Scientist: Which surface of the target, an ArsR family transcriptional regulator from Streptomyces, does this antibody Fv cover?

The target sequence is: MAGPTPPGSQPPSGRQPGRRALSALLGPTRAAVLLIVAHQPDSTTNELAEGIGVSAATISHHTAVLRSSGLITTRRSGGSVHHSLAVPGEVLLSGGGGAEPCT

The starting Fv is: VH: QVQLVQSGAEVKKPGSSVKVSCKASGYTFTDYAISWVRQAPGQGLEWMGRIWPFIDRANYAQKFQGRVTITADKSTSTAYMELSSLRSEDTAVYYCARLAFRVPGKTGFDYWGQGTTVTVSS VL: QSVLTQPPSASGTPGQRVTISCSGSSSNIGRAPINWYQQLPGTAPKLLIYDNNPRRRGVPDRFSGSKSGTSASLAISGLQSEDEADYYCAARDSSGVAWVFGGGIKLTVL

Predicted structure:
């Protein structure tokens, strides 16, 4: 974790978190991991590494943090580690309350 | 309203390159990947690759690796697909398509451009 | 590499139920959800079914998707003349990033 950053100003409206907000919260790579897991259920570590363009070891680090935060679950099957979105991760990506936004 | 508007039809000679644009509107461009899918006359759909502007990551189908380059310009919300070393079998309609991934379990290409016809002939 | 196989054509009469099939392997359909797309002549494909069975908004409920093992089906009940189109299944391949489409099936409404 880098040292403290100055707080950014919040927008005046209560907008649902977008991809930029997720990146600011999680870092761009970890946000990308979460998003791919959401769109490709049961993703393996290797699939995540290919999609994002980082090493499998880097993916394992990010998935460990996401798992310990309760955002994803992980299971082992056939010698591969598979990742899926957990309910708190679903809530985070949906903005915590809405059905599908306009987009 | 989500819209993907592609550049116009092109006629090219073998050995040349073509670059097709796809301008997105009605959504936050960096929130969704854009794929390129082509369809030769009378044939099926063929995925070529994608760009994920969120992380500026492109991935390509193995068949096109080395000939295709997919890029995005965030300032204009535009994706580009460039295919080099054109052959007659590259004659096709080229589509851009947005990948929906808003809600887990609802993934698919939900919006498509109108298509760009590329004809490769001598 | 795994390929999604669809019969080249199918036909039915108005009011019938038709089933359009898609066969794959454990590396695609067996582990990844499948989409269904409709393509009317001269137009871009249109997403019908997201992940195996959820319909896109605006798609009539007479369209239904299902998946079992390495095979998937799109059923169209109450067949109508406007259902005449090409239908494609699609799924991610073993890389998890690339997409494969079936060869397409031309549905003719007699």
């Amino acid at each position: 974790m880098a040292g403290p950053t100055p707080p950014g100003s919040q927008p005046p409206s209560g907008r649902q978190p977008g991809r930029r907000a997720l990146s600011a919260l999680l870092g761009p790579t970890r946000a990308a991991v979460l998003l791919i897991v959401a769109h490709q259920p049961d993703s393996t570590t290797n699939e995540l590494a290919e999609g994002i363009g980082v090493s499998a070891a880097t993916i394992s680090h990010h998935t460990a943090v996401l798992r310990s935060s309760g955002l994803i679950t992980t299971r082992r099957s056939g010698g591969s580690v598979h990742h899926s979105l957990a309910v708190p991760g679903e809530v985070l990506l949906s903005g915590g309350g809405g059905a599908e936004p306009c987009t | 309203q989500v819209q993907l508007v592609q550049s116009g039809a092109e006629v090219k000679k073998p050995g040349s390159s073509v670059k097709v644009s796809c301008k997105a509107s009605g959504y936050t461009f960096t929130d969704y990947a854009i794929s390129w899918v082509r369809q030769a006359p009378g044939q099926g759909l063929e995925w070529m690759g994608r760009i994920w502007p969120f992380i500026d990551r492109a991935n390509y189908a193995q068949k096109f690796q080395g000939r295709v380059t997919i890029t995005a310009d965030k300032s204009t919300s535009t994706a580009y697909m460039e295919l080099s070393s054109l052959r007659s079998e590259d004659t096709a309609v080229y589509y851009c398509a947005r990948l929906a991934f808003r809600v887990p379990g609802k993934t698919g290409f939900d919006y498509w451009g109108q298509g760009t016809t590329v004809t490769v002939s001598s | 590499q795994s390929v999604l196989t669809q019969p080249p054509s199918a036909s039915g009469t108005p009011g019938q139920r038709v089933t359009i099939s898609c066969s794959g392997s454990s590396s695609n359909i067996g582990r990844a959800p499948i989409n269904w797309y409709q393509q009317l002549p001269g137009t871009a494909p249109k997403l019908l079914i997201y992940d195996n069975n959820p319909r896109r908004r605006g798609v009539p409920d007479r369209f239904s998707g299902s998946k079992s093992g390495t095979s998937a089906s799109l059923a169209i009940s109450g067949l109508q003349s406007e259902d005449e189109a090409d239908y494609y299944c699609a799924a991610r391949d073993s890389s998890g990033v690339a997409w494969v489409f079936g060869g397409g099936i031309k549905l003719t409404v007699l």

Colleague: It covers a largely helical patch, with a hydrophobic centre bordered by charged side chains and loops. Every structure and outcome here is a computed prediction, with nothing measured. Numbering runs sequentially along each chain.

Scientist: What happens with VH Phe54→Ser, in CDR-H2?

Colleague: The modelled interface deteriorates. The phenyl ring lies against target Arg19, Ser23, Ala31 and Ala32, and with serine the Fv has no reliable placement. Serine is probably too small and polar to cover that patch.

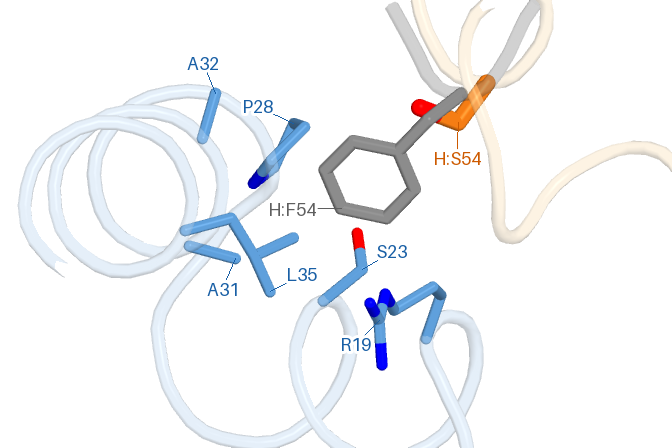
VH Phe54→Ser overlaid on the earlier pose near target Arg19, Ser23, Ala31 and Ala32, with the old side chain gray, the new one orange and target residues blue. The close-ups each come from a single predicted structure, whose polar contacts are dashed; the description keeps to bonds found in a majority of the models.

Scientist: And VH Phe101→Ser, in CDR-H3?

Colleague: Here too the modelled interface deteriorates. Phenylalanine rests on target Leu35 and His39, while the serine variant's position is uncertain. Losing that broad nonpolar surface is the likely cost.

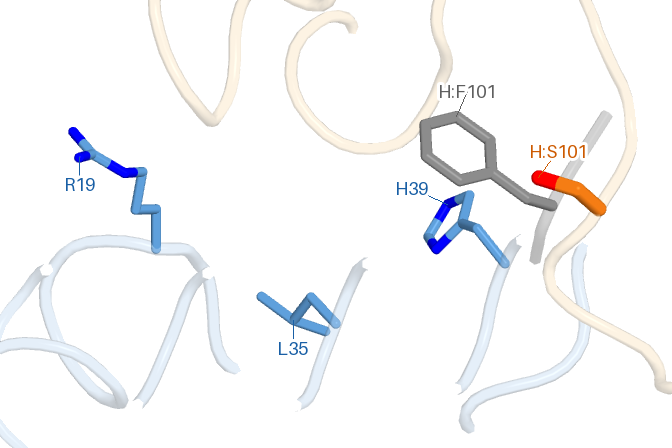
VH Phe101→Ser beside target Arg19, Leu35 and His39.

Scientist: How does VH Thr107→Lys fare in the same loop?

Colleague: It makes the modelled interface deteriorate. Threonine touches target His39 and hydrogen-bonds to its backbone. Lysine yields no dependable pose, perhaps because its long, charged chain cannot reproduce that close fit.

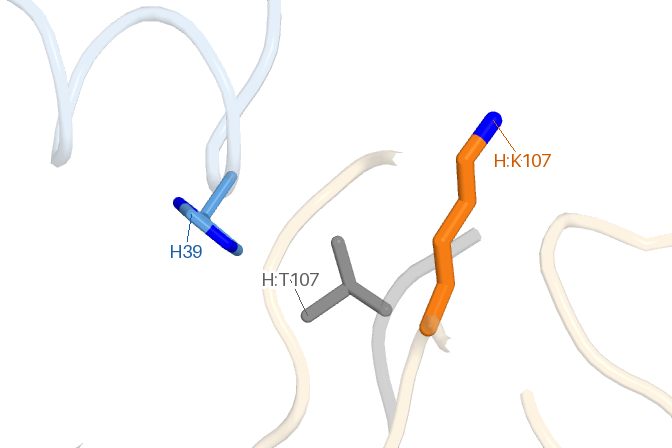
VH Thr107→Lys overlaid on the earlier pose beside target His39.

Scientist: What about VH Phe101→Ile?

Colleague: The modelled interface deteriorates, and no convincing arrangement emerges. Since isoleucine is hydrophobic too, target Leu35 and His39 may favor the reach or flat face of a ring.

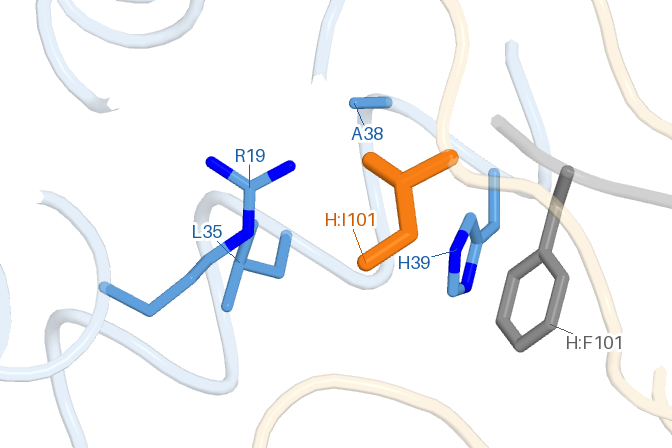
VH Phe101→Ile near target Leu35, Ala38 and His39.

Scientist: Next door, what does VH Arg102→Val do?

Colleague: With valine, the modelled interface deteriorates. Arginine lies along target Glu100 and Pro101, forming a salt bridge with the glutamate. Valine lacks both the charge and the length, which may explain why this variant cannot be placed reliably.

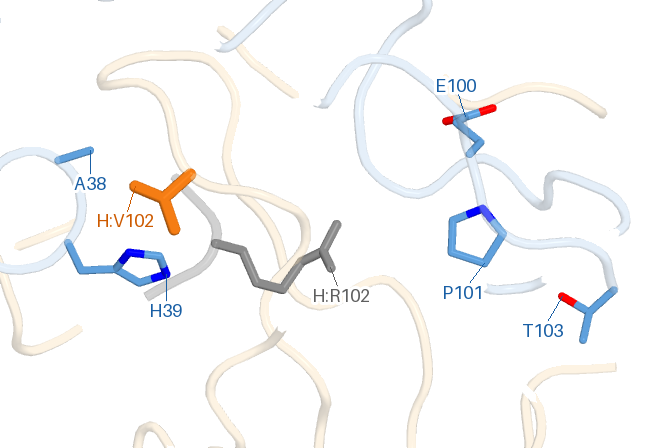
VH Arg102→Val near target Glu100 and Pro101.

Scientist: And VH Asp31→Lys, in CDR-H1?

Colleague: The modelled interface deteriorates. Aspartate sits against target Arg19, with hydrogen bonds involving each residue's backbone. The lysine variant's pose is unresolved, but a positive charge beside that arginine is plausibly repelled.

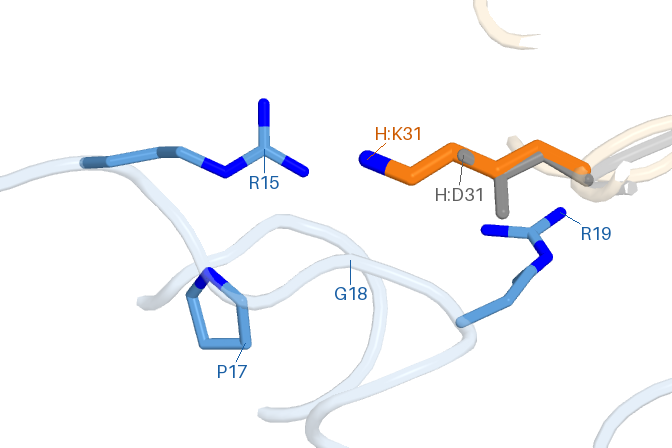
VH Asp31→Lys overlaid on the earlier pose near target Arg15, Pro17 and Arg19.

Scientist: What comes of VL Arg92→Tyr, in CDR-L3?

Colleague: This variant's modelled interface deteriorates. Arginine hydrogen-bonds to the backbone of target His39 and leans on Gln40. Tyrosine gives no trustworthy placement, and its rigid ring may be unable to reach the same way.

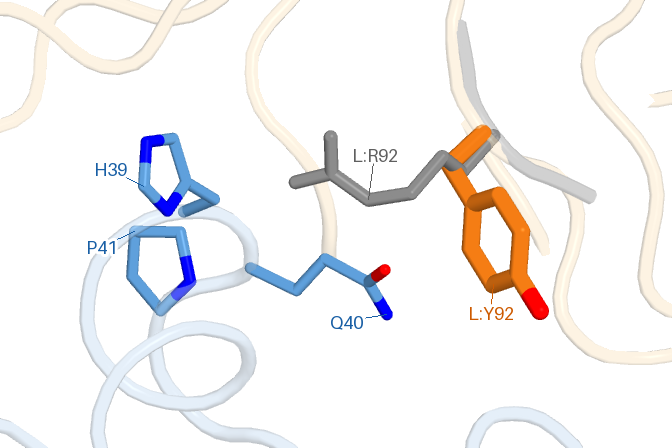
VL Arg92→Tyr overlaid on the earlier pose near target His39, Gln40 and Pro41.

Scientist: How about VH Phe54→Glu?

Colleague: Again the modelled interface deteriorates, leaving the pose in doubt. Although target Arg19 offers an opposite charge, a carboxylate is probably a poor replacement for a ring lying over target Ala31 and Ala32.

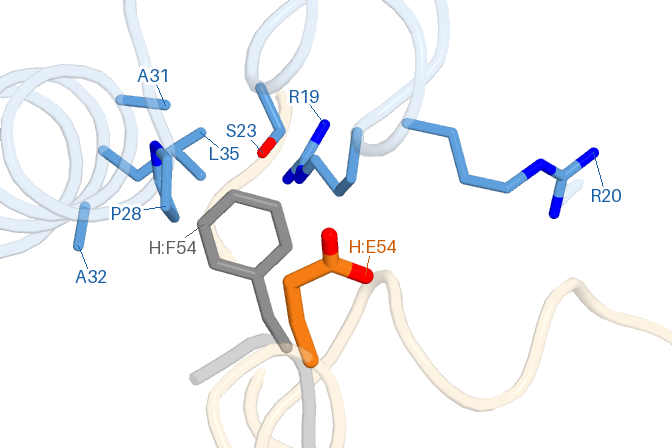
VH Phe54→Glu overlaid on the earlier pose near target Arg19, Ala31 and Ala32.

Scientist: And VL Arg92→Ser?

Colleague: The modelled interface deteriorates, with no clear binding geometry. Serine is presumably too short to reach the backbone of target His39. Together with tyrosine, it suggests that a hydroxyl cannot stand in for arginine's long, positively charged donor.

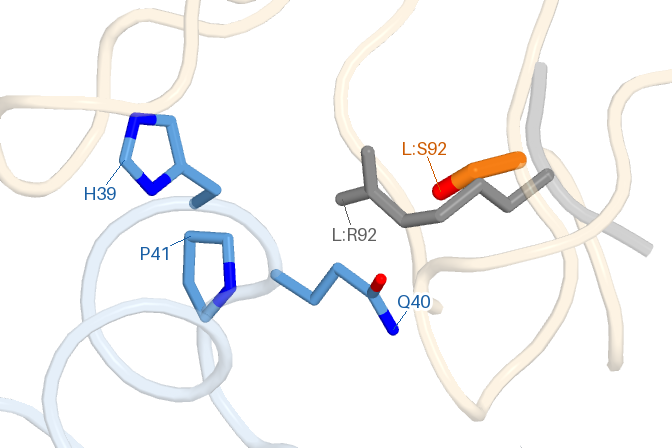
VL Arg92→Ser overlaid on the earlier pose near target His39, Gln40 and Pro41.

Scientist: What does VH Tyr27→Leu do in CDR-H1?

Colleague: The modelled interface is essentially unchanged, so the starting design remains the running best. Tyrosine touches target Thr103, whereas leucine finds no lasting partner. Elsewhere, VH Phe101 gains contact with target Arg19. The contact at the target's very end appears dispensable.

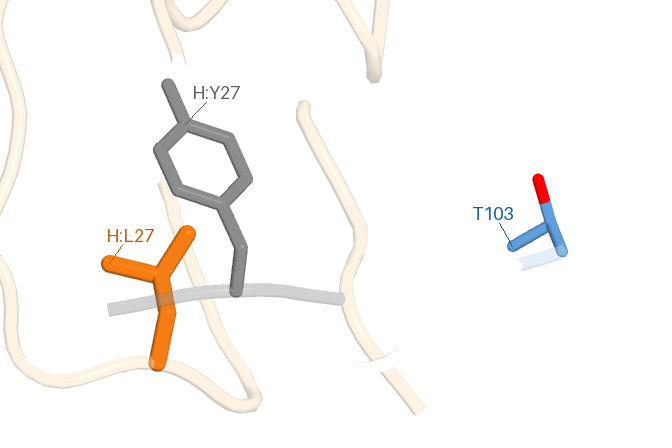
VH Tyr27→Leu beside target Thr103.

Scientist: And VH Gly105→Arg, in CDR-H3?

Colleague: The modelled interface improves, and this variant becomes the running best. Glycine has no persistent contact with the target, while arginine reaches target Pro41. Its long side chain probably adds useful packing against the proline ring.

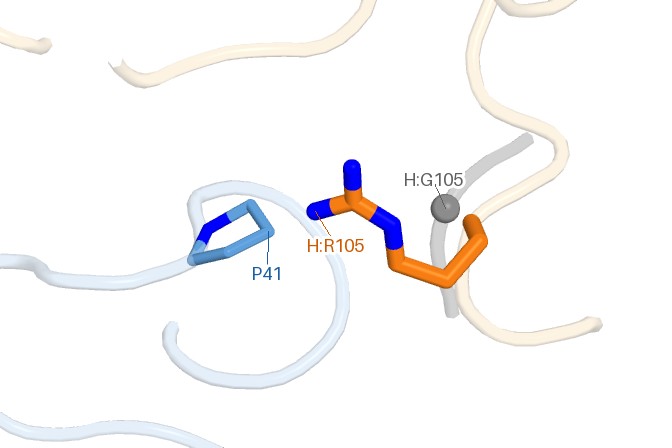
VH Gly105→Arg beside target Pro41.

Scientist: On that background, what about VH Asp31→Asn?

Colleague: The modelled interface improves greatly, and the substitution is carried forward. In the preceding design, aspartate engages target Arg19 through packing, a backbone hydrogen bond and a salt bridge. Asparagine instead hydrogen-bonds to the backbone of target Pro17, and the pose shifts. VH Thr28 now touches and hydrogen-bonds to target Gln16, and VH Thr30 meets Arg19. Meanwhile, target Glu50 loses its salt bridge with VH Arg57 and its hydrogen bonds with VH Asn59.

A neutral amide can donate a hydrogen bond where a carboxylate cannot, which may favor the new arrangement. With so much moving, though, the gain cannot be assigned to one bond.

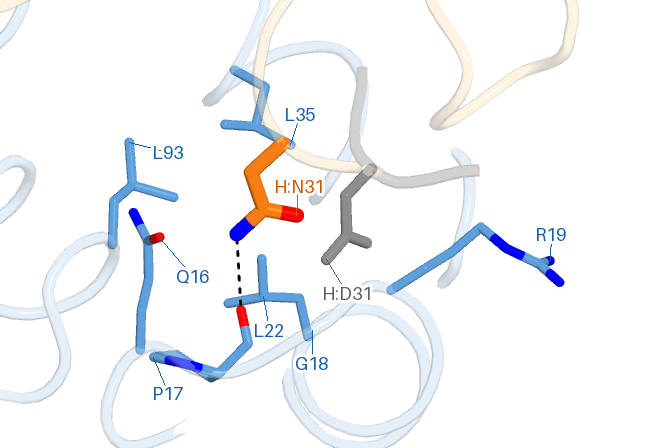
VH Asp31→Asn near target Gln16, Pro17, Gly18 and Arg19.

Scientist: With both substitutions in place, how does VH Phe54→Tyr fare?

Colleague: The modelled interface deteriorates, so phenylalanine stays. Tyrosine keeps the ring's contacts with target Arg19, Leu22, Ala31, Ala32 and Leu35, and adds hydrogen bonds with Arg19 and Ser23. However, VH Phe101 loses contact with target Leu35, and VH Arg102 stops packing against target Glu90. The contacts do not clearly explain the result, though accommodating the hydroxyl may cost more than its bonds return.

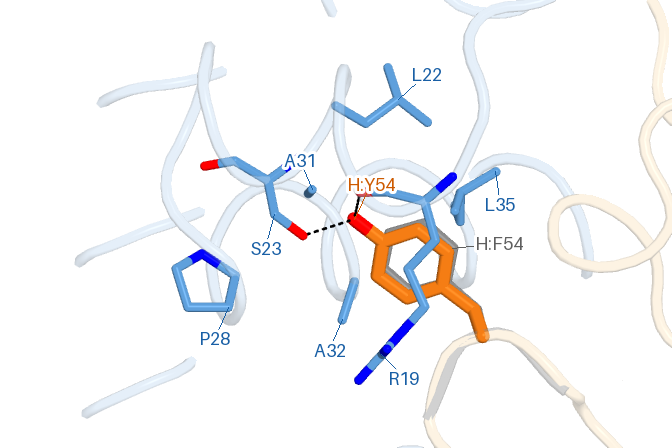
VH Phe54→Tyr among target Arg19, Leu22, Ser23, Ala31, Ala32 and Leu35.

Scientist: What happens with VH Trp52→Phe, in CDR-H2?

Colleague: The modelled interface improves, giving a new running best. Tryptophan covers target Ala32, Leu35 and Ile36, while phenylalanine gives up Ala32 and adds His39 and Ile52. Around it, VH Asn31 reaches target Leu35, VH Ile55 meets target Ala32, and the VH Phe54 backbone hydrogen-bonds to target Arg19. VH Arg57 loses its bond to the backbone of target Gly51, and VH Phe101 leaves target Leu35. The smaller ring seems to let neighbouring residues settle against the helix.

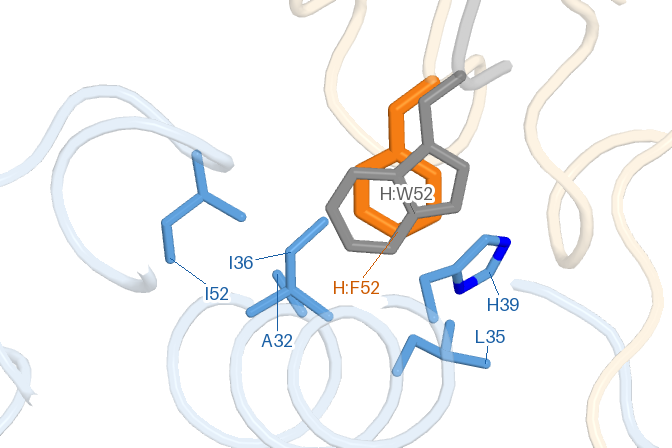
VH Trp52→Phe among target Ala32, Leu35, Ile36, His39 and Ile52.

Scientist: And VH Asn59→Tyr, in the same CDR?

Colleague: The modelled interface holds about level, so asparagine is retained. In the running best, it again hydrogen-bonds to the side chain and backbone of target Glu50. Tyrosine keeps the side-chain bond and trades the other for packing. Also lost are the VH Arg50 bond to target Gln40, the VH Ile55 contact with target Ala32 and the VH Arg57 salt bridge to target Glu50. The added packing may roughly offset these losses.

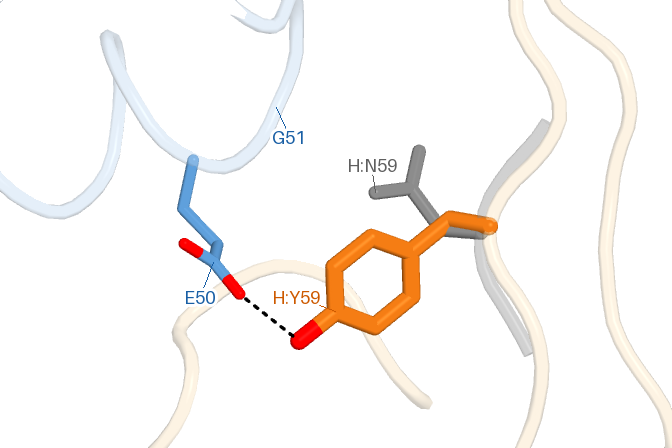
VH Asn59→Tyr beside target Glu50 and Gly51.

Scientist: Which design is best overall?

Colleague: The one combining VH Gly105→Arg, Asp31→Asn and Trp52→Phe. Its modelled interface improves greatly over the start and is predicted with confidence.

Its sequence is: VH: QVQLVQSGAEVKKPGSSVKVSCKASGYTFTNYAISWVRQAPGQGLEWMGRIFPFIDRANYAQKFQGRVTITADKSTSTAYMELSSLRSEDTAVYYCARLAFRVPRKTGFDYWGQGTTVTVSS VL: QSVLTQPPSASGTPGQRVTISCSGSSSNIGRAPINWYQQLPGTAPKLLIYDNNPRRRGVPDRFSGSKSGTSASLAISGLQSEDEADYYCAARDSSGVAWVFGGGIKLTVL

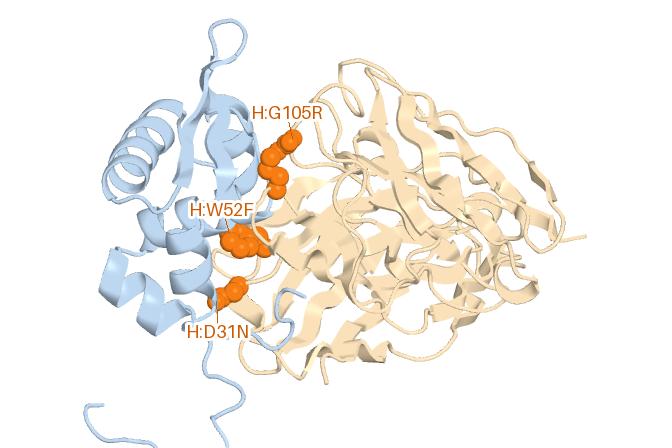
The final complex, with the target pale blue, the binder pale orange and side chains that differ from the start as orange spheres.

Scientist: So what does this target want from a binder?

Colleague: The predictions favor phenylalanines at VH 52, 54 and 101, covering the helical surface around target Ala32, Leu35 and His39. At the edges, they favor a neutral amide at VH 31 for the backbone of target Pro17, and threonine over lysine at VH 107.

They also favor long, positive side chains at VH 102, VH 105 and VL 92. In the final model, VH Arg102 pairs with target Glu90, VH Arg105 pairs with target Asp42, and VL Arg92 hydrogen-bonds to target Ser43 and the Pro41 backbone.

They argue against serine, glutamate or even tyrosine at VH 54, serine or isoleucine at VH 101, lysine at VH 31, valine at VH 102, and tyrosine or serine at VL 92. Fit appears to matter more here than sheer bulk or extra hydrogen bonds.